User: How does a nanobody grip a site where aromatic and other nonpolar side chains lie among charged ones? The target is a nucleoside kinase from Bacillota.

Target sequence: MTPTRKQQLFLISGASCVGKSTLCEELFHRETAYIVLESDLIWREVYDTPEDNYRAFRQVWMRICSNVSQIGLPVVLCGCAIPEQFEALPERALFTETHYLAAVCNDAEMRRRICEGRGVTDEKWIRSSLDFNRWLRENAGQTTPKITLLDTTSLTPQQAAVLADRWITERLKP

Starting nanobody: QVQLVESGGGLVQAGGSLRLSCAASGSVSIRKYTGWYRQAPGKQRELVAAIFSPGIIIYADSVKGRFTLSRDNAKNTVYLQMNSLKPEDTAVYYCNVPSDGDYWGQGTQVTVSS

In silico complex, binder last:
Amino acid sequence: MTPTRKQQLFLISGASCVGKSTLCEELFHRETAYIVLESDLIWREVYDTPEDNYRAFRQVWMRICSNVSQIGLPVVLCGCAIPEQFEALPERALFTETHYLAAVCNDAEMRRRICEGRGVTDEKWIRSSLDFNRWLRENAGQTTPKITLLDTTSLTPQQAAVLADRWITERLKP
Amino acid sequence: QVQLVESGGGLVQAGGSLRLSCAASGSVSIRKYTGWYRQAPGKQRELVAAIFSPGIIIYADSVKGRFTLSRDNAKNTVYLQMNSLKPEDTAVYYCNVPSDGDYWGQGTQVTVSS
Repeated sequence: MTPTRKQQLFLISGASCVGKSTLCEELFHRETAYIVLESDLIWREVYDTPEDNYRAFRQVWMRICSNVSQIGLPVVLCGCAIPEQFEALPERALFTETHYLAAVCNDAEMRRRICEGRGVTDEKWIRSSLDFNRWLRENAGQTTPKITLLDTTSLTPQQAAVLADRWITERLKP
Repeated sequence: QVQLVESGGGLVQAGGSLRLSCAASGSVSIRKYTGWYRQAPGKQRELVAAIFSPGIIIYADSVKGRFTLSRDNAKNTVYLQMNSLKPEDTAVYYCNVPSDGDYWGQGTQVTVSS
């Protein structure tokens, strides 16, 4: 009897300016035992369907990740994702395991990164990012499965990538 | 020019339900980002529910499971269905659509009596 092959999907999310994009870029450049994909690069610009709260967008990405995973490597999808959006989708059945990580930082550092990194002092974008970041910090332990938090407040992108890689590789072990 | 028109507030007994509506006019679209905030007397404005790009819907812990955020894109309207209301939900509720400007409704009073 041949055991069912493990098919793992790793999802990395976070609010704007917490360092998620640079973390994901650092993972792209590492020699790794997994494939890294970024959902916002192409598909969002082409597949802008807010009418269903991006349900179809998430279904397409899960199917892509499943197809890519057929080469025998786990897939890491970088994009804003929480378990409530993915776990109930029919495409969830394409994977044996899903693992969620979110990059977060404290409010002061986040405000600084938005203002300095983007040159934006527009309170509406600061507020939006802070609200999601706070929600993640307060709710990650209450989701099913739980979201692992990676606090980037005092981390460089390289340091965050090392910790994310560790989080992934520890979960690849039989 | 651009207006957010809120409706549906009022007085309701504890355990009751209300549905708030926020209709956007002009060129402002609720398709991507919108949220509901509330402010009780003497308290800071707090997030109740919001949609973030790419379509993540979040709720404050105090309302999770009781409130539901939804949209009708044809009417350019966002809704907040509030069930199992508690006196602690008493507040002025504001809709927000951050776009090329930061657009807020005038607020609608929700009062929950025991």

Reply: It has to cover nonpolar surface while leaving polar groups with partners or water. The structures here are modelled, so every binding effect is a prediction, not a measurement. Numbering runs sequentially along each chain, without an antibody scheme. Each trial mutates the binder and is compared with the current lead, initially the starting nanobody.

User: In CDR3, the backbone of S99 hydrogen-bonds to target K124. What does S99W do to predicted affinity?

Reply: Lowers it. No reliable pose emerges, so crowding by the bulky indole is only a guess.

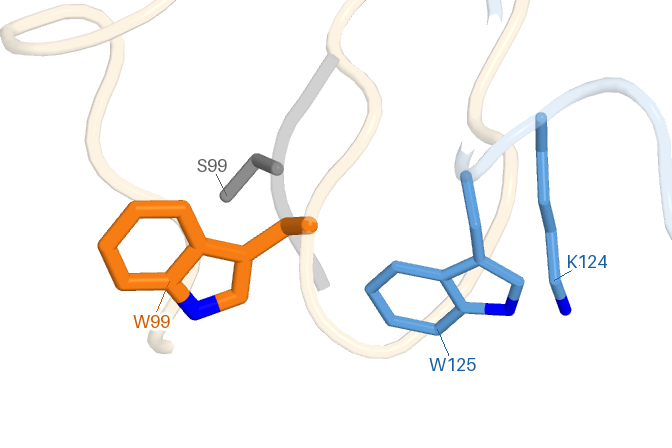
S99W near target K124 and W125, with the old side chain gray, the new one orange and the target blue. Here and below, any dashes link polar atoms that lie close in one sampled model; the text counts only contacts that most of the models share.

User: In CDR2, P54 rests on target C80, and the G55 backbone hydrogen-bonds to Q85. Which way does predicted binding move with P54L+G55L?

Reply: Downward, with the placement uncertain. The loop may need glycine's backbone freedom, but either mutation could be responsible.

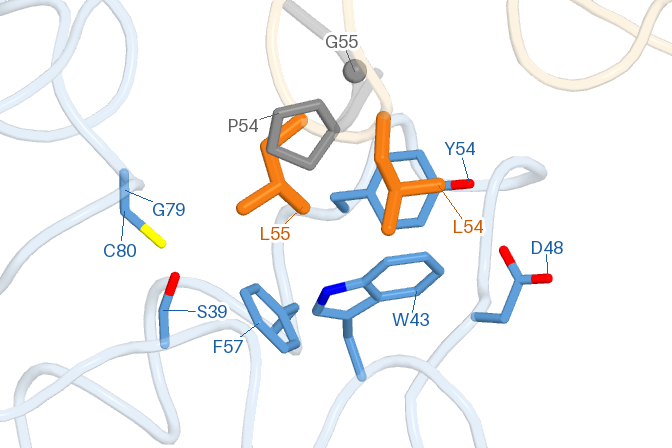
P54L+G55L near target W43, Y54, F57 and C80.

User: P98 in CDR3 lies against target K124. Would you expect P98V to destabilise the complex?

Reply: No, it is likely stabilised, and this becomes the current lead. Valine reaches both K124 and W125, while binder R31, K32 and Y33 gain contacts with target Y54, W125 and S128, respectively. Removing proline's constraint may let the loops settle closer.

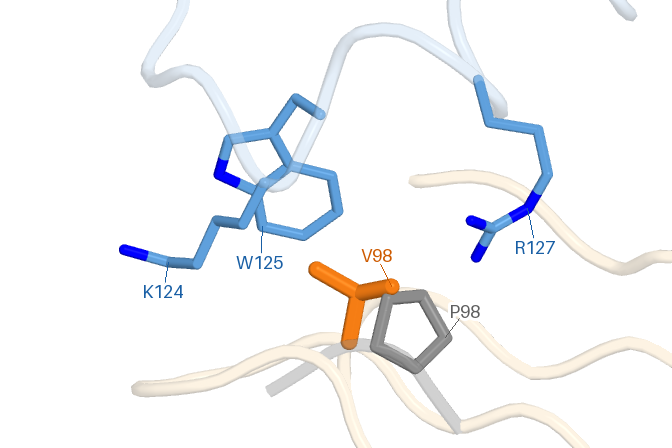
P98V near target K124, W125 and R127.

User: I51 in CDR2 touches target N53. Characterise the predicted outcome of I51D.

Reply: Greatly impaired binding, with no dependable pose. This position usually helps pack a nanobody's core, where a charge would be costly.

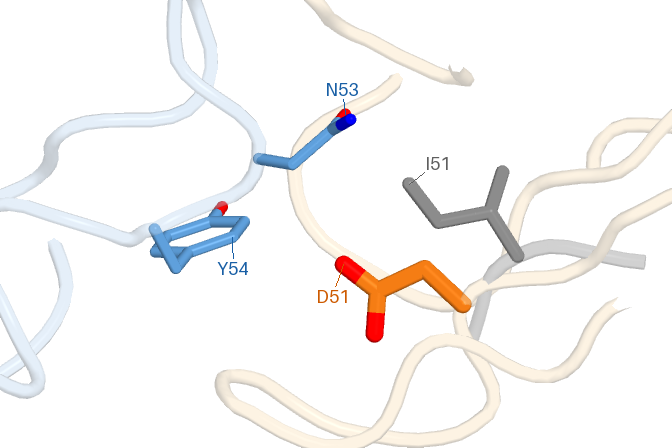
I51D near target N53 and Y54.

User: K32 in CDR1 leans on target W125. Is K32R likely to make the binder stickier?

Reply: No, likely far less sticky, and the model cannot place it confidently. The charge is unchanged, so the broader guanidinium group may fit poorly.

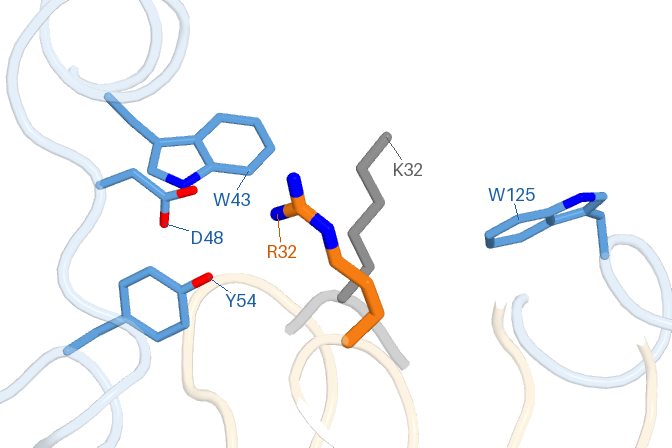
K32R near target W43, D48, Y54 and W125.

User: Binder S99 now only grazes target K124 and W125. What does S99G do to predicted affinity?

Reply: Leaves it about the same, so serine stays. Glycine makes a backbone hydrogen bond to K124, suggesting that the serine side chain adds little.

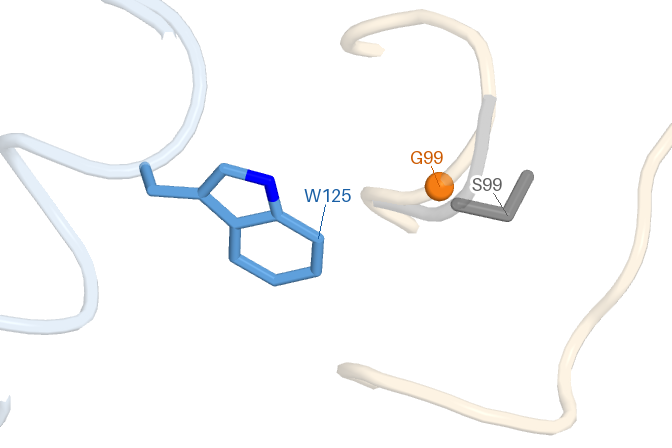
S99G beside target W125.

User: In CDR2, F52 contacts target S128 and F132, and I58 contacts W135. Where does predicted binding go with F52I+I58F?

Reply: Sharply downward, without a trustworthy pose. Losing one ring could leave a gap, and adding the other could cause crowding; this trial cannot separate them.

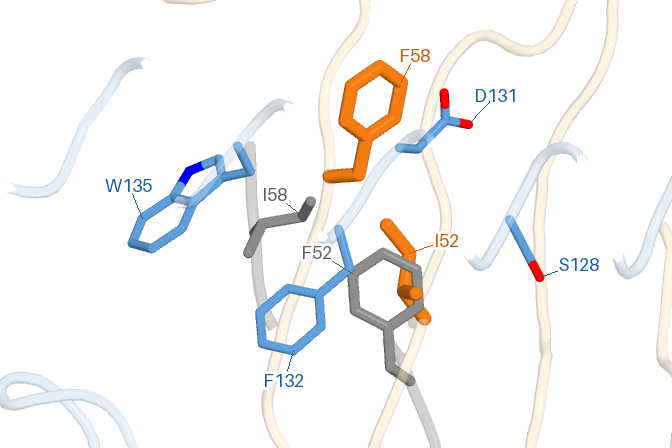
F52I+I58F near target S128, D131, F132 and W135.

User: Binder I57 touches target N53, while I58 sits on W135. Would you expect I57E+I58V to destabilise the complex?

Reply: No, it is likely stabilised, and both mutations are kept. E57 hydrogen-bonds to N53 and, through its backbone, to Q85, while V58 touches F132 and W135. A polar residue beside amides and a compact one against rings both make sense, though neither earns the credit alone.

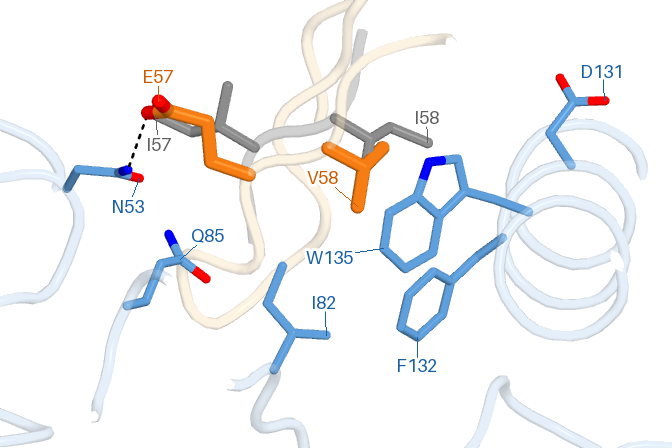
I57E+I58V near target N53, Q85, F132 and W135.

User: I56 in CDR2 nestles against target C80, A81, I82 and F132. What is the predicted outcome of I56Q?

Reply: Severely impaired binding, with no convincing pose. In this lead, an amide may be a poor replacement for isoleucine's nonpolar packing.

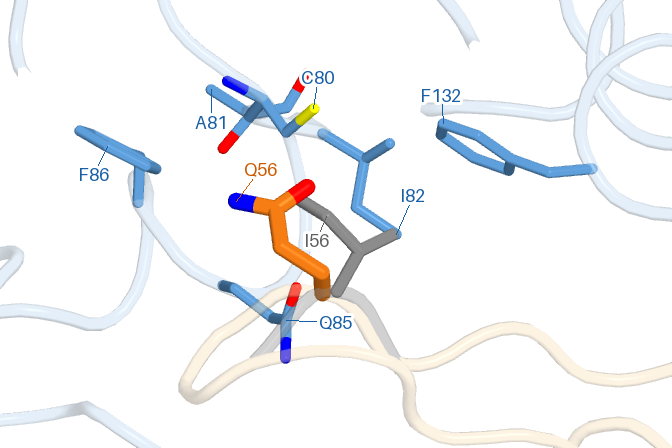
I56Q, overlaid on the earlier design's pose, near target C80, A81, I82 and F132.

User: Binder F52 and I56 both touch target F132, with I56 also covering C80, A81 and I82. Is F52I+I56S likely to be stickier?

Reply: No, likely much less sticky, and its position is unresolved. Both side chains shrink, which may leave F132 poorly covered.

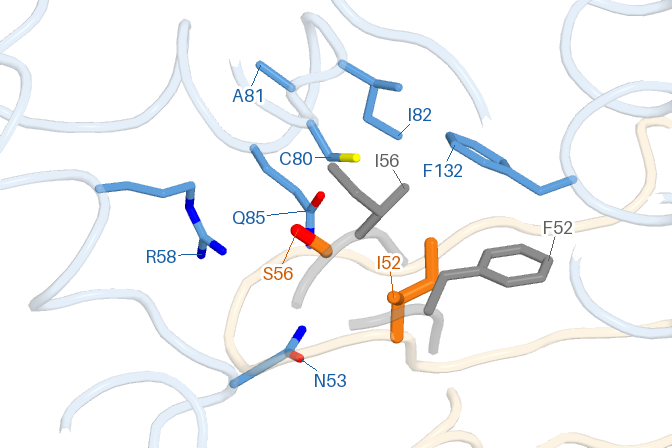
F52I+I56S, overlaid on the earlier design's pose, near target C80, I82 and F132.

User: Binder P54 now meets target F57 and C80. What does P54M do to predicted affinity?

Reply: Raises it, giving a new lead. Methionine keeps the F57 contact and loses C80. Its flexible, nonpolar chain may suit the ring, and unlike the earlier leucine, it comes with G55 intact.

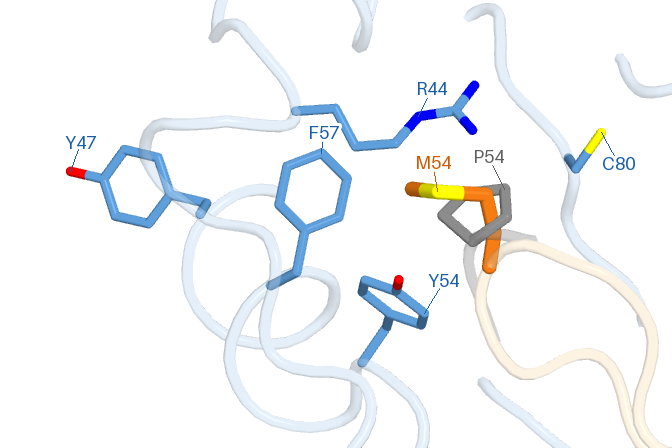
P54M near target Y54, F57 and C80.

User: Binder F52 rests on target D131 and F132, while S99 brushes K124 and W125. Which way does predicted binding move with F52L+S99D?

Reply: Steeply downward, with no clear pose. Every variant lacking F52 has fared badly, hinting that its ring matters, but each carries a second mutation.

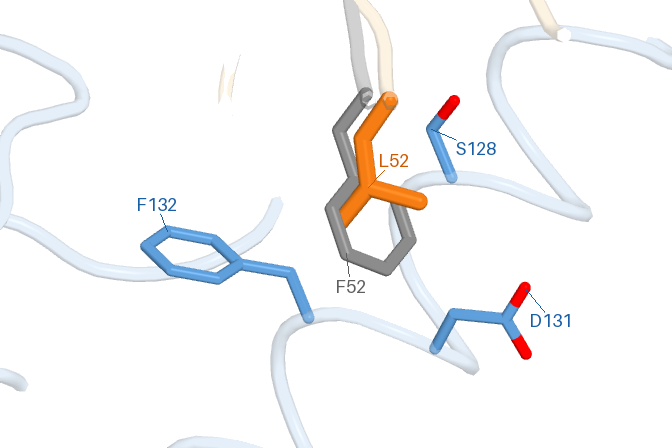
The F52L mutation near target S128, D131 and F132.

User: Binder K32 now forms a salt bridge with target D48, and I56 contacts C80, I82, Q85 and F132. Would you expect K32E+I56Q to destabilise the complex?

Reply: No, it is likely stabilised, and both carry forward. E32 pairs with target R44 and touches W125, while Q56 retains C80 and F132. I56Q alone was unfavourable, so the new charge pairing may compensate, or M54 may have changed the setting. The contacts do not settle this.

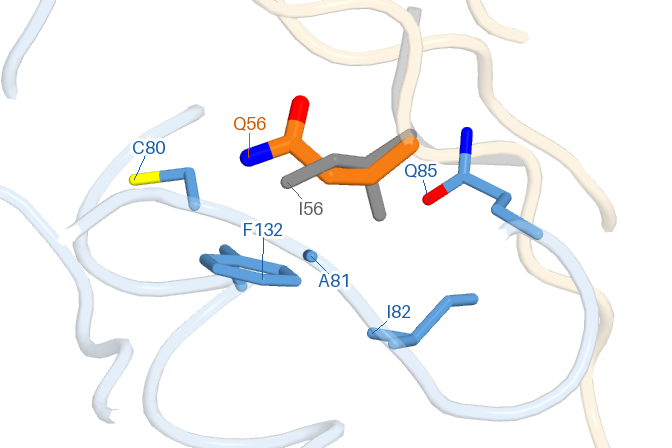
The I56Q mutation near target C80, I82, Q85 and F132.

User: With binder Q56 against target C80 and F132, characterise the predicted outcome of Q56S.

Reply: Impaired binding, so glutamine stays. Serine keeps F132 but loses C80, probably because it is too short to span both.

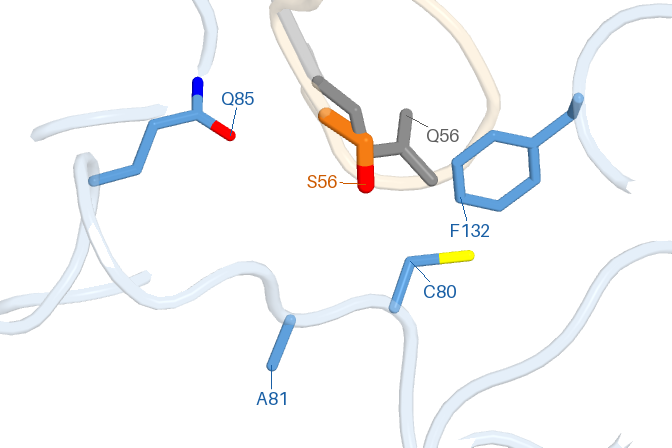
Q56S near target C80, A81, Q85 and F132.

User: Y33 in CDR1 lies on target W125 and S128. Is Y33A likely to make the binder stickier?

Reply: Yes, likely stickier, and it is kept. Alanine still touches W125 but gives up S128. That loss does not explain the gain, though less bulk may ease the fit.

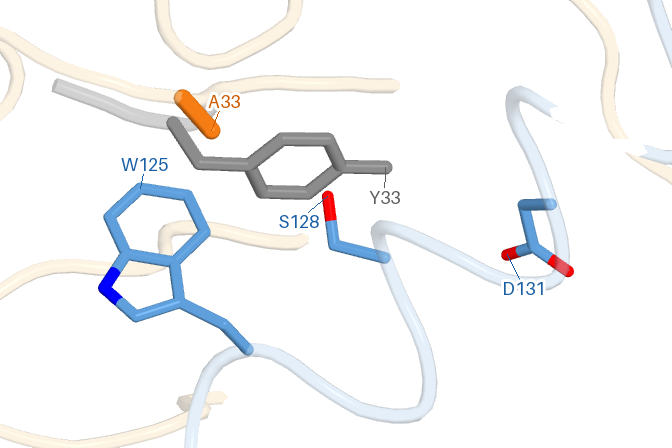
Y33A near target W125, S128 and D131.

User: Which design comes out best overall?

Reply: The one carrying K32E+Y33A+P54M+I56Q+I57E+I58V+P98V. Its predicted binding is far better than the start's, and its interface is confidently modelled.

Final nanobody: QVQLVESGGGLVQAGGSLRLSCAASGSVSIREATGWYRQAPGKQRELVAAIFSMGQEVYADSVKGRFTLSRDNAKNTVYLQMNSLKPEDTAVYYCNVVSDGDYWGQGTQVTVSS

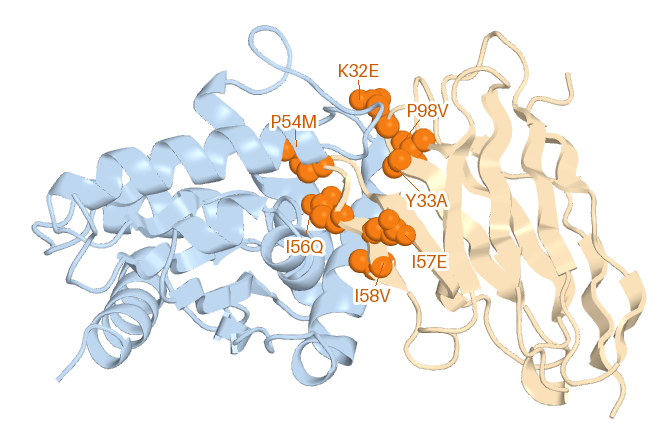
The whole final complex, with the target pale blue, the binder pale orange and side chains that differ from the start as orange spheres.

User: So what does this target want from a binder?

Reply: The predictions favor close packing on its aromatic residues: compact binder A33 and V98 on target W125, the F52 ring on F132, V58 on W135, and flexible M54 against W43, Y54 and F57. Binder position 56 needs enough reach to pack around F132, with glutamine succeeding only alongside E32 and M54.

Around that packing, the favored design matches charges: binder R31 with target D48 and E51, E32 with R44, K64 with E84, and D102 with R127. Binder Y37 hydrogen-bonds to target R127 and D131, and the backbones of G55 and E57 to Q85. Of these positions, only 32, 55 and 57 are varied here, and the favored residues are not tested singly.

The predictions argue against aspartate at binder position 51, arginine at 32, serine at 56 and tryptophan at 99. With less certainty, they also discourage replacing F52 or G55.